# Designing a minibinder against a Bacillales group-specific protein

The target is a group-specific protein from Bacillales, possibly a single domain of it: MLSSNKNGCDDNCPPRPLTENEQSLTFSNCVPVSGTSSTTGNIVFTADPEIDVTMIGSFESTNGVGFNALIVFNSRPSMNLNVPPVDSATFIFNDIREIALFSLVGGQEYTGIFKYKVSFTFEA

The starting minibinder is: EKIRILSGEVELRTKDGVRKFTFKEFLRYARENGILFYFPHDEVNENGNLQLRLVKTDREFYLQL

Predicted starting complex, target first:
Amino acid sequence: MLSSNKNGCDDNCPPRPLTENEQSLTFSNCVPVSGTSSTTGNIVFTADPEIDVTMIGSFESTNGVGFNALIVFNSRPSMNLNVPPVDSATFIFNDIREIALFSLVGGQEYTGIFKYKVSFTFEA
Amino acid sequence: EKIRILSGEVELRTKDGVRKFTFKEFLRYARENGILFYFPHDEVNENGNLQLRLVKTDREFYLQL
């Protein structure tokens, strides 16, 4: 679990109650990432605009190159998340449209791990 | 070429509780229960990386393999 604003939270925090016709889907995975370009985005996540996602995610750099993750939102300015060499960065955001990766050293291959837990609600 | 990776986990929370699935199990459940337009798509991008793509669609998803 990764959060920029965690402190004092119980492990047993209850999830938000669903309204009568709502359901919630959560997808989790842990995948390797790699690329070489510092200028062409390596897209690792997209969501259609109608899907309002919340993501708890992390990027870990596994080599000496490092990378940036550009987080593009539907309704607000993009955010750049720096992942230094052999280090990690974590986040919790909603409203994500796209995540793209860029090498910190153009032409050199960064390697890393993208771990995520992404969820949204819908009416059924 | 599109490669589907089915190692992820799905959690479906309803008013009656929480149920967990592999992606393959969830695709079957969703088809049987009419949940057709909030499936994740796992695709390999131009860098050879697995891309998670969440799509709103009214088409059924087919599991390859």
């Amino acid at each position: 679990m990764l959060s920029s604003n965690k402190n004092g939270c119980d492990d047993n925090c209850p999830p938000r109650p669903l309204t009568e016709n709502e359901q919630s889907l959560t997808f989790s995975n842990c995948v390797p990432v790699s690329g070489t370009s510092s200028t062409t985005g390596n897209i690792v996540f997209t969501a259609d605009p109608e899907i309002d996602v919340t993501m708890i995610g992390s990027f870990e750099s596994t080599n000496g190159v490092g990378f940036n993750a550009l987080i593009v939102f539907n309704s607000r300015p993009s955010m750049n998340l720096n992942v230094p060499p052999v280090d990690s960065a974590t986040f919790i955001f909603n409203d994500i449209r796209e995540i793209a990766l860029f090498s910190l050293v153009g032409g050199q291959e960064y390697t890393g791990i993208f771990k995520y837990k992404v969820s949204f609600t819908f009416e059924a | 070429e599109k490669i589907r990776i089915l190692s992820g986990e799905v959690e479906l929370r309803t008013k009656d509780g929480v149920r967990k699935f592999t992606f393959k199990e969830f695709l079957r459940y969703a088809r049987e229960n009419g949940i057709l337009f909030y499936f994740p798509h796992d695709e390999v991008n131009e860098n050879g990386n697995l891309q998670l793509r969440l799509v709103k669609t009214d088409r059924e998803f087919y599991l390859q393999l």

Every structure and binding effect described here is a computational prediction, not a measurement.

## Trial 1

What happens when the starting binder, our first baseline, takes tyrosine in place of both Glu11 and Leu54?

It ranks far lower, with no reliable bound structure. In the baseline, Glu11 pairs its backbone with target Thr26, while Leu54 sits against target Phe45, Ala47, Val118 and Phe120. Tyrosine may crowd that hydrophobic patch, though either mutation could be responsible.

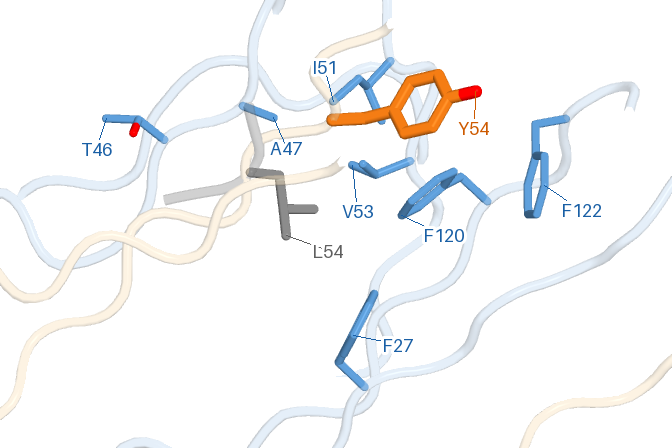
Tyrosine (orange) in place of Leu54 (gray), overlaid on the baseline pose, with target residues including Ala47 and Phe120 in blue. Dashes in these pictures mark polar contacts in a single prediction; the text counts only contacts that most of the models share.

## Trial 2

How does the binder fare with only tryptophan in place of Leu54?

Predicted binding is greatly impaired, and no dependable pose emerges. Leu54, on the binder's fourth strand, also makes backbone hydrogen bonds with target Thr46 and Asp48. A bulky indole probably cannot fit while the strands stay paired.

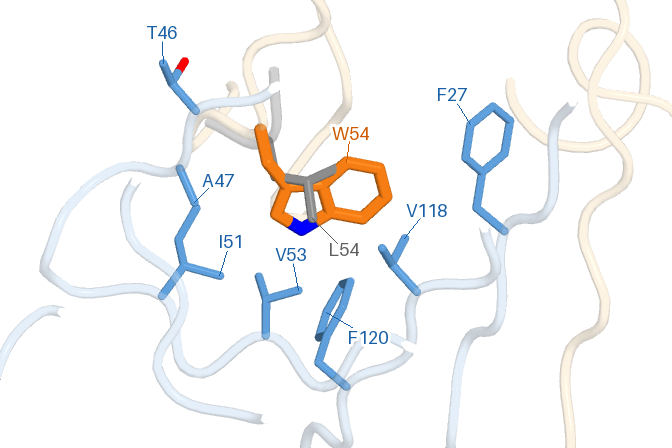
Tryptophan in place of Leu54, near target Ala47, Val118 and Phe120.

## Trial 3

What does glutamate in place of Lys56 do?

The design ranks much lower and cannot be placed with confidence. Lys56, in a binder loop, hydrogen-bonds through its backbone to target Asp48 and rests against target Glu50. A negative charge would plausibly be repelled by these acidic neighbors.

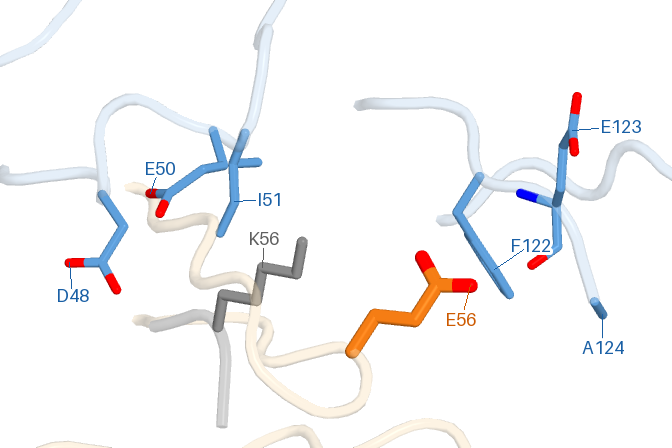
Glutamate in place of Lys56, overlaid on the baseline pose near target Asp48 and Glu50.

## Trial 4

What follows from glutamate in place of both Lys15 and Leu52?

The pair is predicted to impair binding severely, leaving the pose uncertain. Binder Lys15 only grazes target Leu18 and Glu20, but Leu52, on the fourth strand, nestles against target Phe45 and Tyr116. Burying a charge there is likely costly, although neither mutation is tested alone.

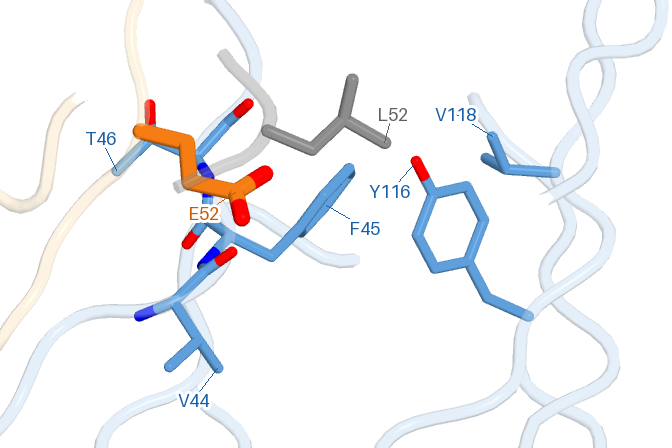
Glutamate in place of Leu52, overlaid on the baseline pose near target Phe45 and Tyr116.

## Trial 5

How does tyrosine in place of Leu12 compare?

It ranks higher and becomes the baseline. On the binder's first strand, leucine touches target Leu25 and Phe122. Tyrosine keeps Leu25 and reaches target Gln23, adding packing and a hydrogen bond. This apparently outweighs the loss of Phe122 contact, both here and at binder Ile35.

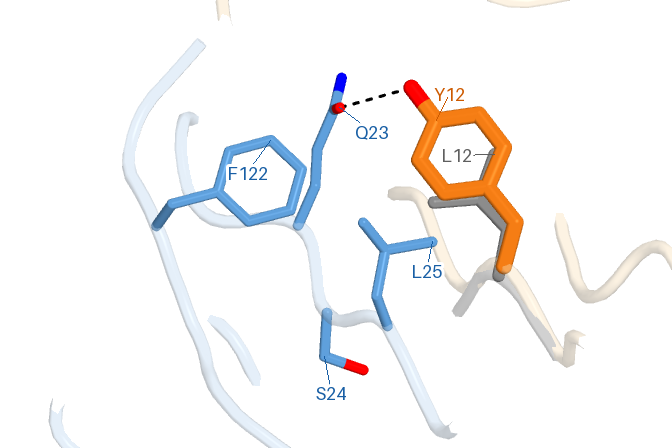
Tyrosine in place of Leu12, near target Gln23, Leu25 and Phe122.

## Trial 6

What about tryptophan in place of Tyr12, with aspartate in place of Asn47?

The ranking is essentially unchanged, so the baseline stays. Tryptophan still touches target Leu25 and hydrogen-bonds to target Gln23, though it stops packing against the latter. Aspartate stays against target Asn42 but loses its hydrogen bond. Each seems to preserve enough of the original role.

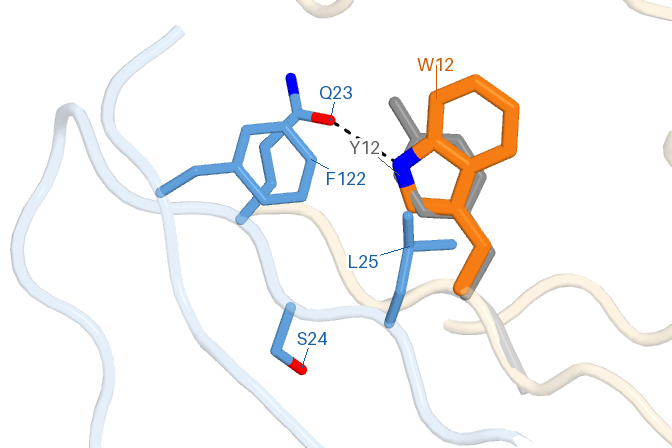
Tryptophan in place of Tyr12, near target Gln23 and Leu25.

## Trial 7

Where does the binder rank with lysine in place of Glu11 and serine in place of Thr14?

It falls far below the baseline, without a trustworthy pose. On the first strand, Glu11 bonds to target Thr26 through its backbone, and Thr14 leans on target Gln23. One mutation reverses a charge and the other removes a methyl group, but these contacts do not explain so large a drop.

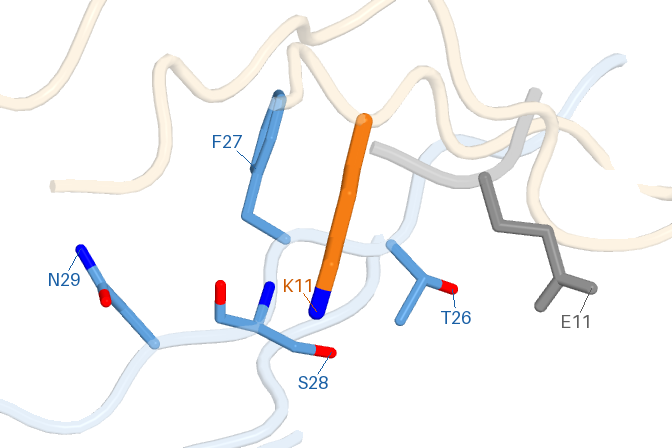
Lysine in place of Glu11, overlaid on the baseline pose near target Thr26 and Ser28.

## Trial 8

What comes of proline in place of Arg13 and serine in place of Leu54?

Modelled binding is sharply impaired, and the complex is left unresolved. Arg13 touches target Leu18 and pairs its backbone with target Ser24; proline lacks the amide hydrogen used in strand pairing. Serine offers little to the hydrophobic patch that Leu54 covers. Either loss might suffice.

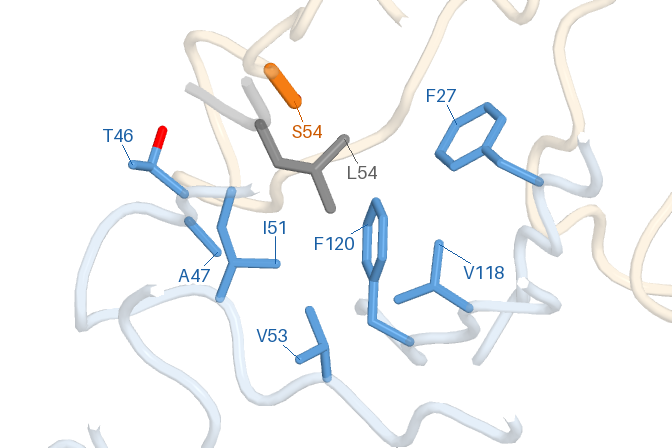
Serine in place of Leu54, overlaid on the baseline pose near target Phe27, Ala47 and Val118.

## Trial 9

What is the effect of aspartate in place of Glu11 and leucine in place of Phe23?

The design ranks lower. Asp11 keeps the backbone pairing with target Thr26, and Leu23, on the binder's helix, still meets target Phe27. Elsewhere, binder Leu54 loses Phe27, while binder Arg13 gains target Pro15 and Ser24. Thinner coverage of Phe27 may matter, but the mutations' effects cannot be separated.

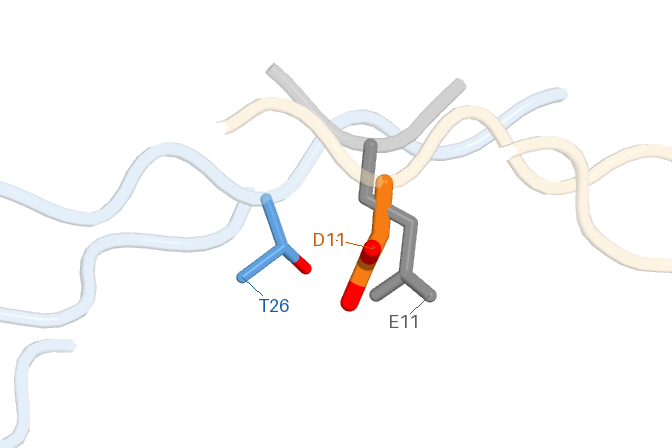
Aspartate in place of Glu11, beside target Thr26.

## Trial 10

How do isoleucine in place of Asn49 and methionine in place of Gln51 fare?

Together they rank far lower, with no convincing placement. On the fourth strand, Asn49 hydrogen-bonds to target Asn42 and the backbone of target Ser34, while Gln51 lies against target Ile43 and Val44. Isoleucine's side chain cannot make those bonds, which may account for part of the fall.

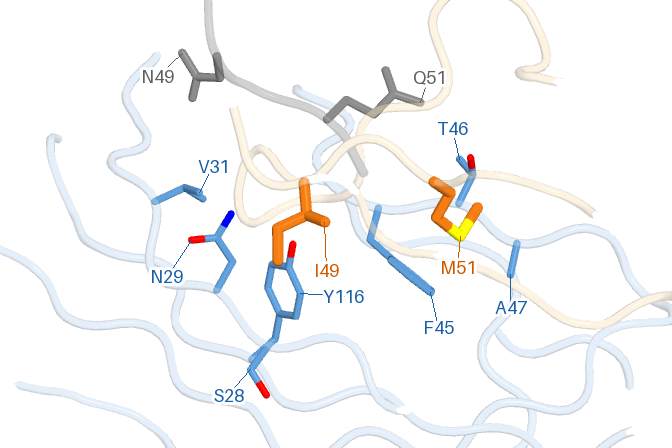
Isoleucine in place of Asn49 and methionine in place of Gln51, overlaid on the baseline pose near target Val31, Phe45 and Thr46.

## Trial 11

What does threonine in place of Asn47 do by itself?

It is predicted to impair binding. In this binder loop, asparagine both hydrogen-bonds to target Asn42 and fits against it, whereas threonine keeps only the bond. Since aspartate keeps the packing and is tolerated in trial 6, shape may matter more here than the bond.

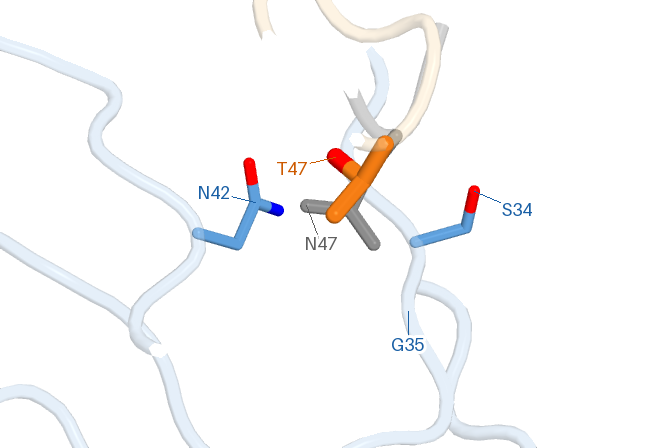
Threonine in place of Asn47, near target Ser34, Gly35 and Asn42.

## Trial 12

What if the binder carries aspartate in place of Asn45 and phenylalanine in place of Leu54?

Its rank drops steeply, and its pose becomes unreliable. Asn45, on the third strand, hydrogen-bonds to target Asn42 and the backbone of target Ile43. Aspartate lacks asparagine's donor group, and phenylalanine may crowd the hydrophobic patch, so both could contribute.

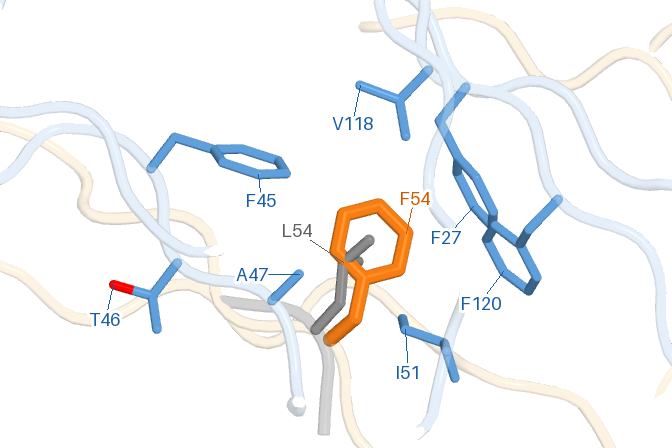
Phenylalanine in place of Leu54, near target Phe27, Phe45 and Val118.

## Trial 13

What results from leucine in place of Phe26 and isoleucine in place of Leu54?

The pair is predicted to improve binding greatly, and both enter the baseline. On the helix, Leu26 retains contact with target Leu25. Ile54 keeps the strand pairing and its contacts with target Phe45 and Ala47, while trading target Phe27 and Val118 for Phe120.

Elsewhere, binder Leu6, Val10 and Arg13 gain target Phe27, Leu25 and Pro15, respectively. Binder Glu9 loses its backbone bond to target Ser28, and binder Thr14 leaves target Gln23. Isoleucine's preference for strands and a better overall hydrophobic fit may help, but neither mutation can take sole credit.

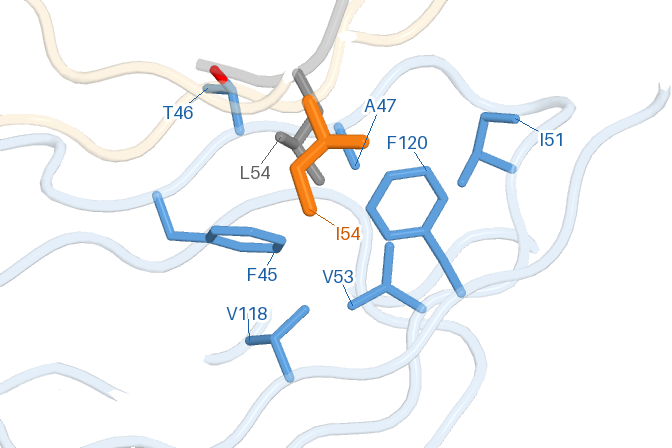
Isoleucine in place of Leu54, near target Phe45, Ala47 and Phe120.

## Trial 14

How does phenylalanine in place of Tyr12 rank?

It comes out far lower. The ring still lies against target Gln23 and Leu25, but without the hydroxyl, the hydrogen bond to Gln23 disappears. That bond therefore looks important, consistent with tyrosine outranking leucine and with tryptophan, which also forms it, being tolerated.

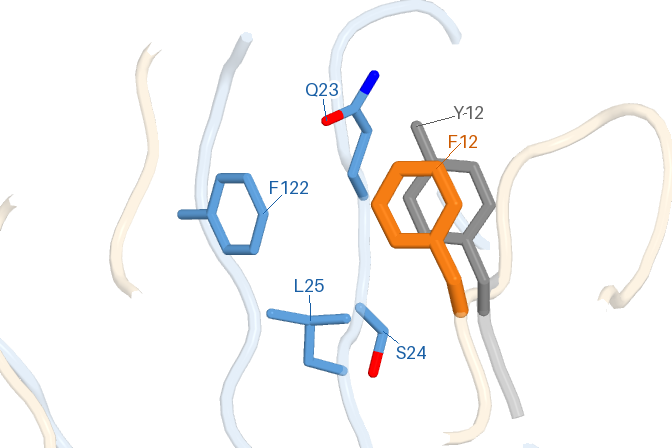
Phenylalanine in place of Tyr12, near target Gln23 and Leu25.

## Trial 15

What happens with proline in place of Ser7 and threonine in place of Gln51?

Predicted binding suffers badly, and no credible complex emerges. Ser7, in a binder loop, has no consistent contact with the target. Gln51 touches target Ile43 and Val44 and, in this baseline, hydrogen-bonds to target Thr46. Proline restricts the backbone and threonine shortens the reach, but the contacts do not identify a cause.

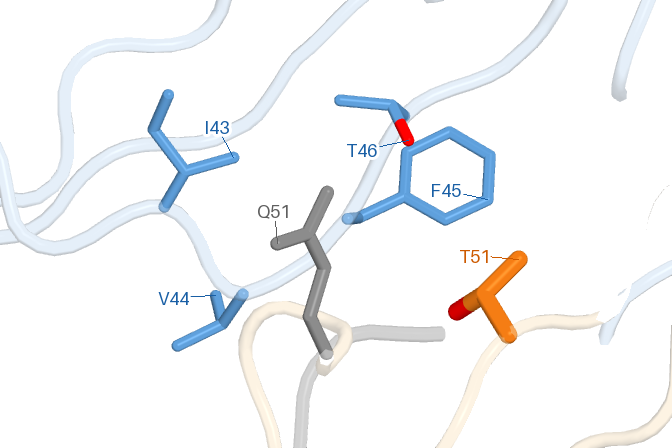
Threonine in place of Gln51, overlaid on the baseline pose near target Ile43, Val44 and Thr46.

## Trial 16

And what does threonine in place of Gln51 do alone?

It ranks about level with the baseline and is not kept. Threonine swaps the bond to target Thr46 for one to the backbone of target Ile43, and touches target Ile43, Val44 and Phe45. Binder Asn49 also gains a hydrogen bond to target Ser34. The preceding drop thus seems to involve proline, alone or in combination.

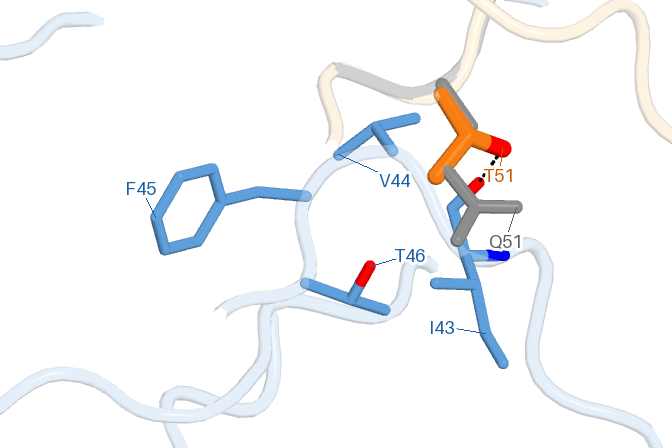
Threonine in place of Gln51, near target Ile43, Val44 and Phe45.

## Trial 17

How does proline in place of Ser7 fare alongside lysine in place of Phe37?

This combination ranks higher, and both mutations carry forward. Pro7 meets target Asn29. Where Phe37 only brushes target Phe122, lysine lies against target Phe122 and Ala124 and hydrogen-bonds to the backbone of target Glu123. Binder Tyr38 gains target Asp48, while binder Leu26 and Leu36 lose target Leu25 and Phe122, respectively.

Lysine's long chain and positive tip plausibly suit this hydrophobic and acidic end of the target. Its contribution is not isolated, however, and proline's effect may depend on the accompanying mutation.

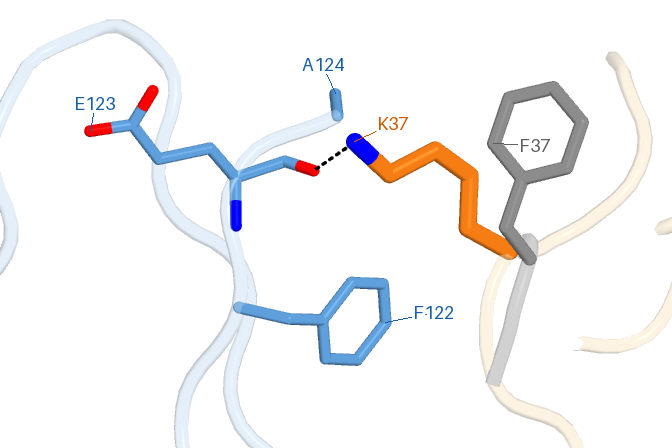
Lysine in place of Phe37, near target Phe122, Glu123 and Ala124.

## Trial 18

What do phenylalanine in place of Tyr12 and glutamate in place of Gln51 do together?

They are predicted to impair binding heavily, with no well-defined pose. Phenylalanine removes the hydroxyl that bonds to target Gln23, a change already costly in trial 14. Glutamate would bring a charge beside target Ile43 and Val44, but its share is unknown.

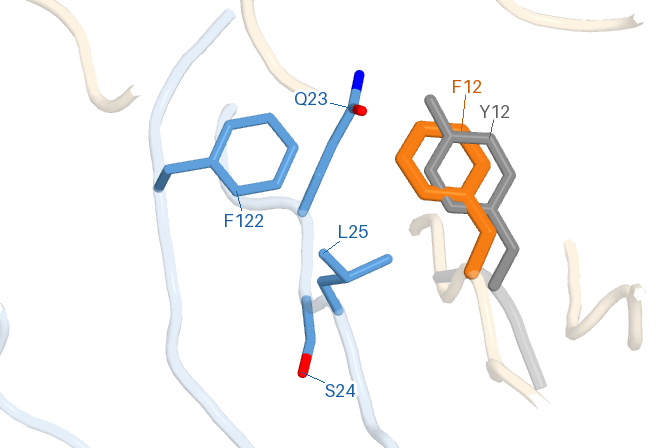
Phenylalanine in place of Tyr12, near target Gln23, Ser24 and Leu25.

## What the target wants from a binder

The best design comes from trial 17, ranks far above the start and has a confidently predicted interface: EKIRILPGEVEYRTKDGVRKFTFKELLRYARENGILKYFPHDEVNENGNLQLRIVKTDREFYLQL

It carries proline in place of Ser7, tyrosine in place of Leu12, leucine in place of Phe26, lysine in place of Phe37 and isoleucine in place of Leu54.

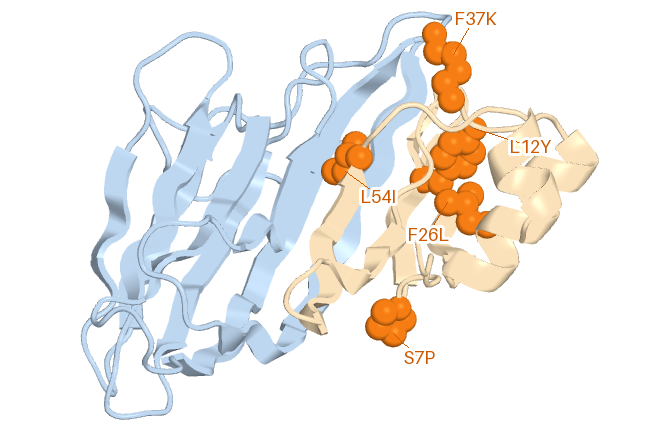
The final complex, with the target pale blue, the binder pale orange and side chains that differ from the start as orange spheres.

The predictions favor a binder that pairs its strands with the target's: positions 11 and 13 with target Thr26 and Ser24, and positions 52 and 54 with target Val44, Thr46 and Asp48. Medium-sized aliphatic side chains, such as binder Leu52 and Ile54, suit the patch around target Phe45, while binder Val10, Phe23 and Pro40 cover target Phe27.

Around this core, they favor an aromatic residue at binder position 12 that can hydrogen-bond to target Gln23, and asparagines at 45, 47 and 49 around target Asn42. Lysine is favored at binder position 56, near target Asp48 and Glu50. Binder Lys37 is supported only together with Pro7, and Ile54 only together with Leu26.

In the binder, the predictions argue most directly against tryptophan at 54, glutamate at 56, phenylalanine at 12 and threonine at 47. Paired mutations also suggest, less certainly, avoiding other aromatics or serine at 54, a negative charge at 52, proline at 13, and side chains that give up the hydrogen bonds at 45 and 49.